Interface edits in a minibinder against a Priestia DUF4183 protein

The starting design was a 64-residue minibinder with four helices, lying against the strands and adjoining loops of a DUF4183 domain-containing protein from Priestia. All structures and binding outcomes described here were computed, not measured.

Target sequence: MATTSLLYVTSSDGEKLEYTDSDASPNSETNEILSPSEVSYINLFINGMIQPQSNYTVEKGKLVLNEPLEETTPIVLQFIIIN

Starting binder: SSELQEELEKRMTPKNVKIALENAPELGKKFKRIAEEKGYDPTNEDDNAKIMMEAIDELAKEKS

Predicted complex (target, then binder):
């Protein structure tokens, strides 16, 4: 069973709720936000803490948070693909 | 479970968060390898936490 984990990494500016492909850190494994229909599972980590699915929405090219984060807060979006 | 999530949160110190952010491709590769070697299910919340903790521990050791 083949597992792929792709990480999109960014950080908050203190105000924005929407993050797109262009917000990816240069250190990201992927700069593309994949849709839920393209992957097996999505996890969001904020400051290293996994978030319940109800706290955010993901669609192709866009991550939307329910509330703004403090400036510089690390954000990691993990895409899991199982073949 | 809440116990594994608490352990992951403790493992994600400011130093480890910085390492993960700076080395996301390596972390992703470690996550994949550990999931496959240990037979963990990365879509299970408890298993995902276990994989991530092992991957972070290994990465942090390499970057220390």
């Amino acid at each position: 069973m083949a597992t792929t984990s792709l990480l999109y990494v960014t950080s908050s500016d203190g105000e924005k709720l929407e993050y797109t492909d262009s917000d990816a850190s240069p250190n990201s494994e992927t700069n593309e936000i994949l849709s839920p229909s393209e992957v097996s599972y999505i996890n969001l980590f904020i400051n290293g803490m996994i978030q319940p699915q109800s706290n955010y929405t993901v669609e192709k090219g866009k991550l939307v948070l329910n509330e703004p984060l403090e400036e510089t807060t690390p954000i990691v979006l993990q895409f899991i693909i199982i073949n | 479970s809440s116990e594994l999530q608490e352990e992951l949160e403790k493992r994600m110190t400011p130093k480890n968060v910085k390492i993960a952010l700076e080395n996301a491709p390596e972390l992703g590769k470690k996550f994949k390898r550990i999931a496959e070697e240990k037979g963990y299910d990365p879509t299970n919340e408890d298993d995902n936490a276990k994989i991530m903790m092992e991957a972070i521990d290994e990465l942090a050791k390499e970057k220390s």

The binder's helix 1 rested on target M49 and I50, helix 2 on V9 and P74, and helix 3 along T3, S5, L7, S28 and E29. The following loop reached target Y41, I80 and I82, while helix 4 covered F45 and hydrogen-bonded to N43 and Q78. Each mutant was compared with the best design so far, called the template.

The first mutant combined E45R and M53K in helix 4. E45 grazed target Y41, and M53 had no lasting contact. The predicted outcome was a large gain in binding, and both edits entered the template. R45 and binder A49 now lay against target I50, while K53 made no persistent contact and some contacts from helices 1 and 3 disappeared. Arginine's long aliphatic stem may suit I50, but neither edit was tested alone.

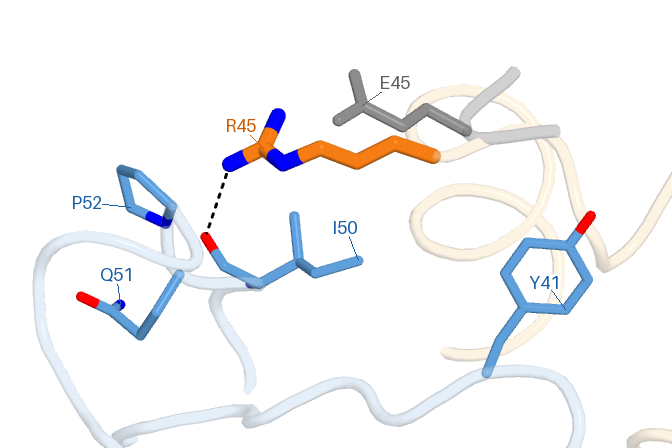
E45R near target Y41, I50, Q51 and P52, with the old side chain gray, the new one orange and target residues blue. Throughout, dashed lines are the polar contacts of just the one model drawn; the description keeps to bonds found in a majority of the models.

T43I altered a loop residue that touched target Y41 and I82. The mutant was expected to bind less avidly than the template. I43 kept both partners, and binder P42 reached target T3, so the contacts did not explain the decline.

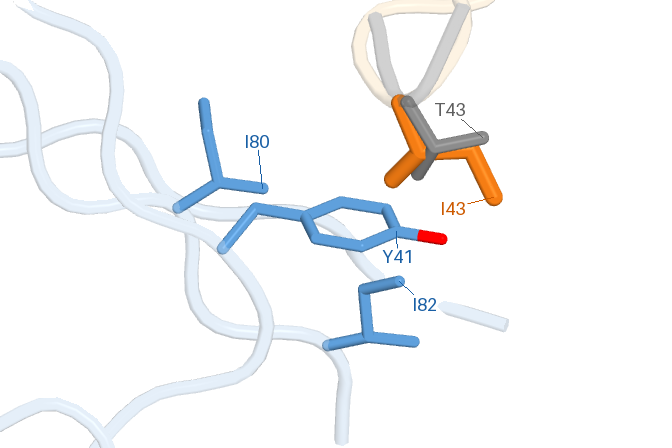
T43I beside target Y41, I80 and I82.

L27I and G28Y were paired in helix 3, where L27 rested on target L7 and G28 skimmed L7 and E29. For predicted binding, the pair was very harmful. No reliable placement emerged. A ring replacing glycine may have crowded the surface, although isoleucine's branching could also have contributed.

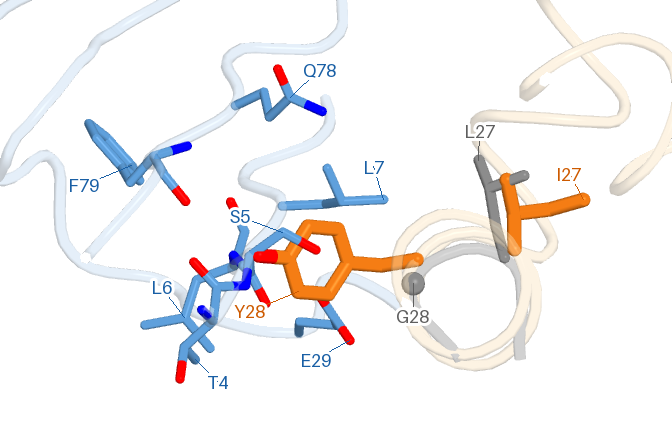
L27I and G28Y overlaid on the template's pose, near target S5, L7, E29 and Q78.

L21R replaced the helix 2 leucine lying on target V9 and P74. The computation gave much weaker binding. The complex had no dependable geometry, plausibly because a charge was poorly accommodated on this nonpolar patch.

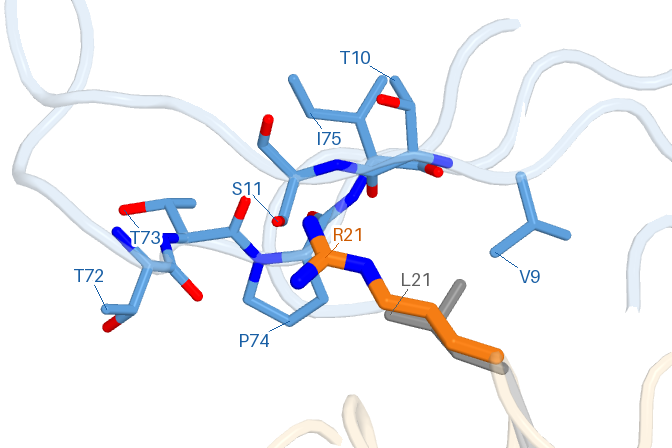
L21R overlaid on the template's pose, near target V9, T72 and P74.

P25Y changed a helix 3 proline in contact with target E29. In models of the complex, the variant bound far less favorably than the template. Its position was uncertain. Proline's compact, rigid ring may help shape the start of this helix.

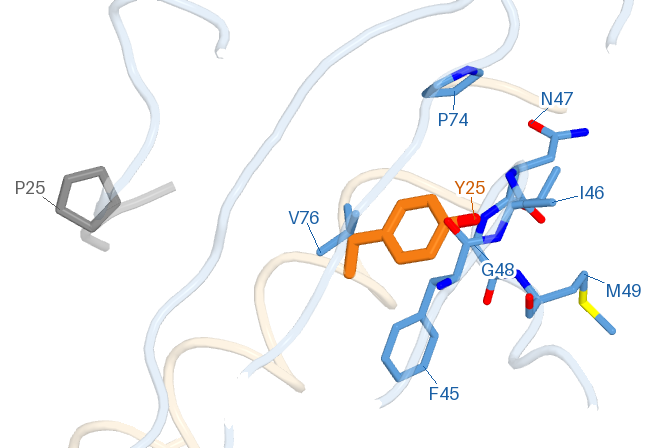
P25Y overlaid on the template's pose, with target F45, G48, P74 and V76.

L21E and R45N together altered the residues touching target V9 and P74, and target I50, respectively. The predicted result was a large loss of binding, with no well-defined complex. A carboxylate probably suited the nonpolar patch poorly, but the effect of shortening R45 could not be separated.

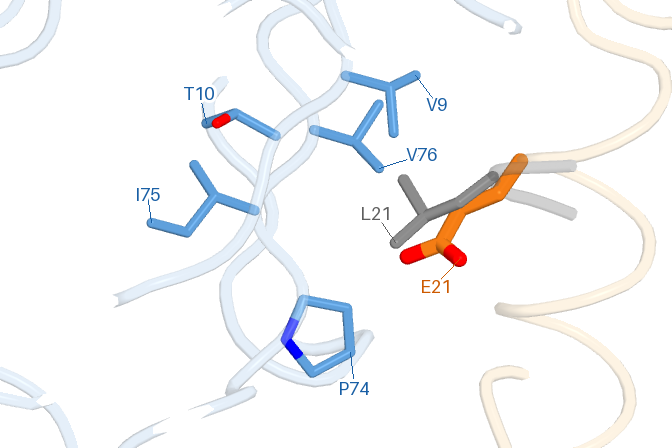
L21E near target V9, P74 and V76.

M12F was combined with F31L. Loop residue M12 brushed target N47 and G48, while F31 in helix 3 covered S5 and Q78. The mutant was expected to bind much less avidly than the template. F12 settled against G48, L31 shifted to L7, and binder T43 lost target I82. Leucine may have been too small to span the strands, though either edit could have been responsible.

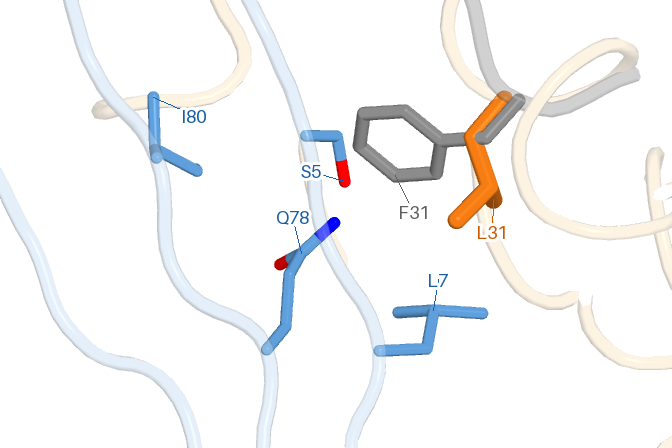
F31L near target S5, L7, Q78 and I80.

E22W enlarged a helix 2 residue in marginal contact with target N27. The edit was strongly detrimental to modelled binding. The binder could not be placed reliably, suggesting that a bulky ring fitted poorly beside this polar loop.

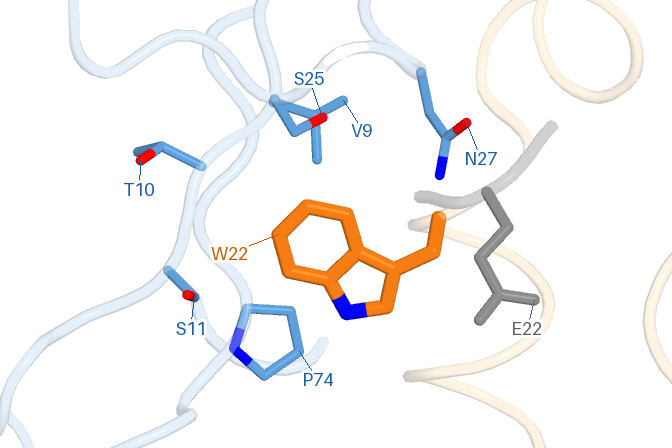
E22W near target V9, S25 and N27.

E22Y altered the same neighbor of N27, together with M52Y at the helix 4 residue covering target F45. Much weaker binding was computed, and the arrangement was unresolved. This agreed with poor tolerance of rings at position 22, but a rigid tyrosine might also have fitted F45 less well than flexible methionine.

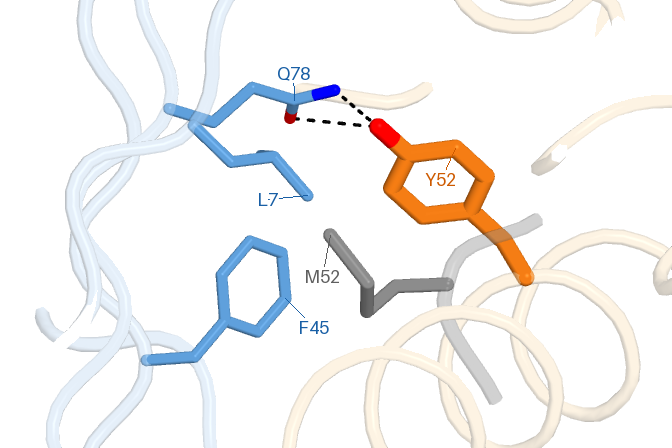
M52Y near target L7, F45 and Q78.

K18W replaced a helix 2 lysine that lay against target T72. The modelled variant bound less favorably than the template. W18 touched S11, T72 and P74, while binder T43 lost target Y41. The broader local contact apparently did not compensate for losing the flexible, charged side chain.

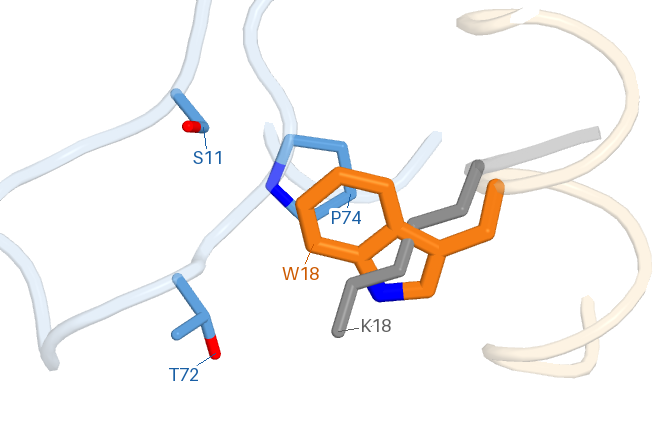
K18W beside target S11, T72 and P74.

K63Y changed a residue near the end of helix 4 with no sustained target contact. The predicted outcome was a gain in binding, and the edit joined the template. Y63 also stayed off the target, and binder A24 lost target S28, leaving the improvement unexplained by contacts.

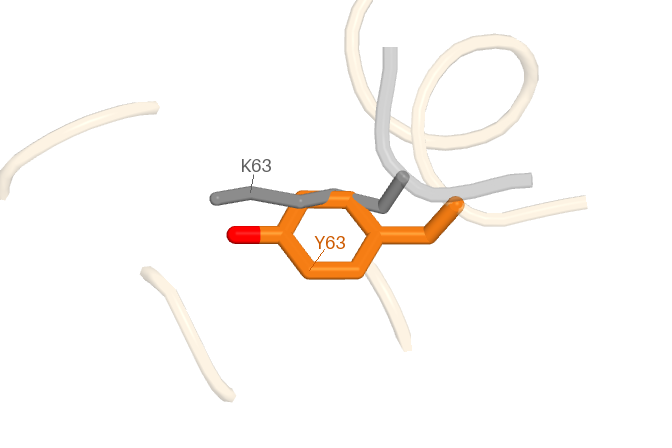
K63Y, with no target residue close enough to be drawn.

K53I altered a helix 4 lysine that now grazed target G48 and M49. The mutant was expected to bind far less avidly than the template. No trustworthy complex emerged. Lysine and the original methionine are both unbranched and flexible, so isoleucine's shape may have been the difficulty.

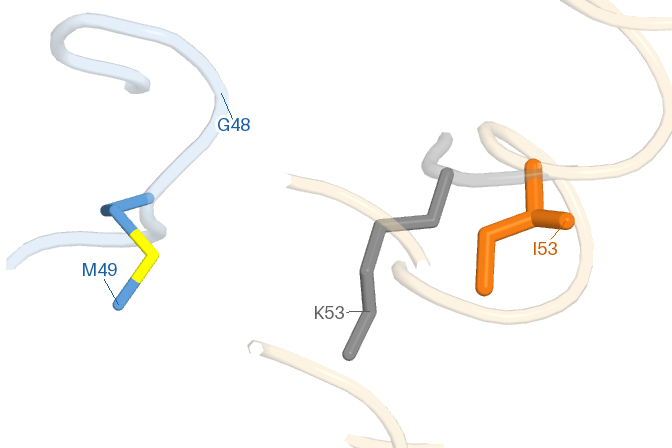
K53I near target G48 and M49.

K32N in helix 3 was paired with R45I. K32 had no regular partner, and R45 lay on target I50. For predicted binding, the combination was severely harmful. I45 retained I50, and N32 touched T4 and hydrogen-bonded to the S5 backbone. However, binder E9 lost target M49, and binder K18 lost its contact and hydrogen bond with target T72. The new contacts may have shifted the binder, but neither edit could be singled out.

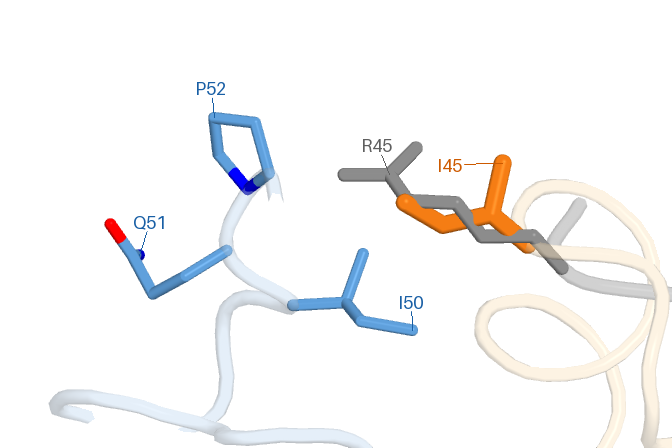
R45I near target I50, Q51 and P52.

K18Q shortened the lysine that hydrogen-bonded to target T72 and rested on T72 and P74. Weaker binding was computed. Q18 held no consistent contact. Together with K18W, this suggested that the site favored lysine's combination of reach and a charged donor group.

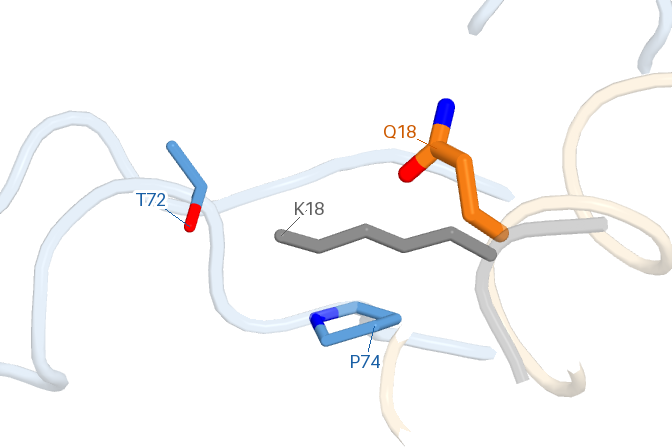
K18Q near target T72 and P74.

E9M in helix 1 was combined with L21K. E9 touched target M49, and L21 covered V9, P74 and V76. In models, the variant bound far less favorably than the template, without a settled orientation. A charge at position 21 was again the likely cause, although E9M was not tested separately.

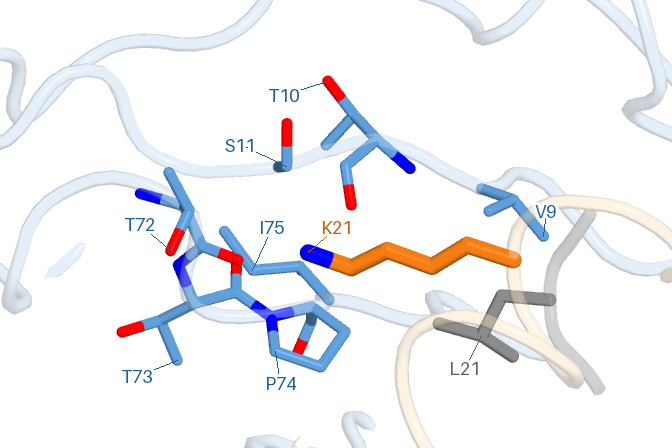
L21K overlaid on the template's pose, near target V9, T72 and P74.

N44K changed a loop residue with no stable target contact. The predicted outcome was no real change in binding, and the template was retained. K44 likewise found no partner, which probably explained the tolerance, although binder F31 lost target S5.

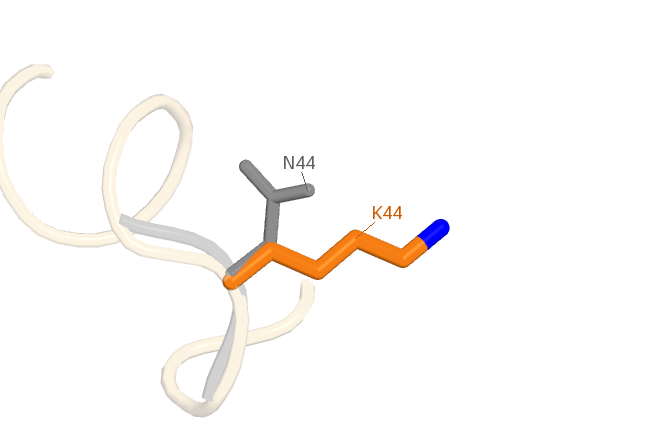
N44K, with no target residue close enough to be drawn.

E22Q removed the charge from a residue whose backbone now hydrogen-bonded to target N27. The mutant was expected to bind more avidly and became the template. The backbone bond persisted, binder A24 regained target S28, and binder V17 lost target G48. A neutral amide of similar size may have suited a loop that also carries the acidic E29.

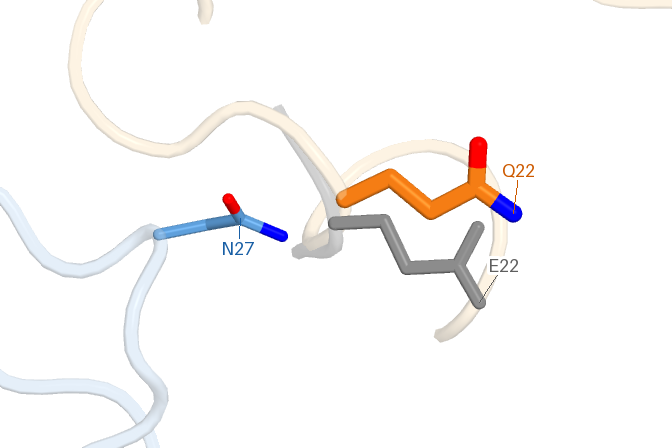
E22Q beside target N27.

L21Y placed a ring where leucine touched target V9 and V76. The edit was harmful to predicted binding. Y21 kept both partners, added P74 and I75, and hydrogen-bonded to the G48 backbone. Binder V17 regained target G48, but binder P14 lost target N47. Tyrosine probably suited the patch better than charged residues did, while its bulk may have displaced helix 2.

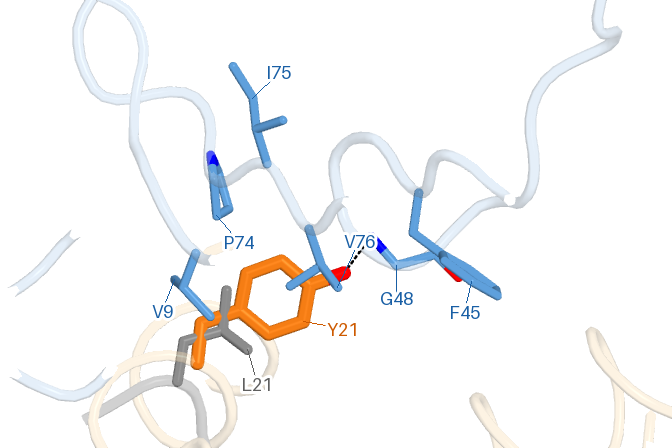
L21Y among target V9, F45, G48, P74, I75 and V76.

The best design carried E22Q, E45R, M53K and K63Y. It had a confidently modelled interface and was predicted to bind far better than the starting design.

Final binder: SSELQEELEKRMTPKNVKIALQNAPELGKKFKRIAEEKGYDPTNRDDNAKIMKEAIDELAKEYS

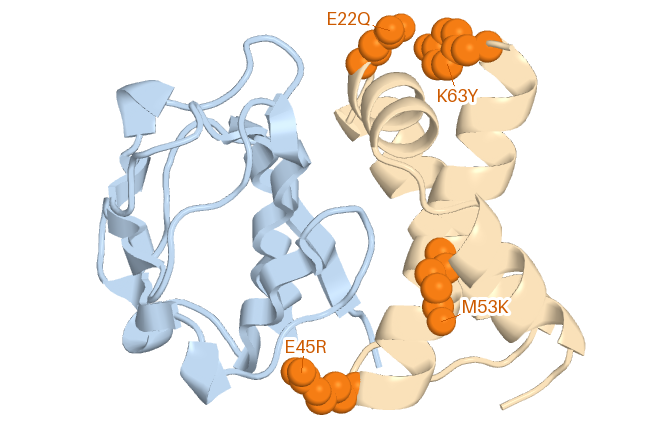
The final complex, with the target pale blue, the binder pale orange and side chains differing from the start shown as orange spheres.

Overall, the predictions favored binder leucine at 21 on target V9 and V76, lysine at 18 reaching T72 and P74, and glutamine at 22 beside N27. They also favored keeping binder P25 against target E29, T43 against Y41 and I82, and flexible K53. Evidence from paired edits supported binder R45, which finally lay on target I50 and hydrogen-bonded to the Q51 backbone, along with L27 on L7, a small residue at 28, F31 on Q78 and M52 on F45. The hydrogen bond from binder N48 to target Q78 persisted but was untested, and Y63 was favored without an evident interface role. The predictions disfavored charge at 21, aromatic rings at 18, 21, 22 and 25, and isoleucine at 43 and 53, even where a larger side chain added contacts.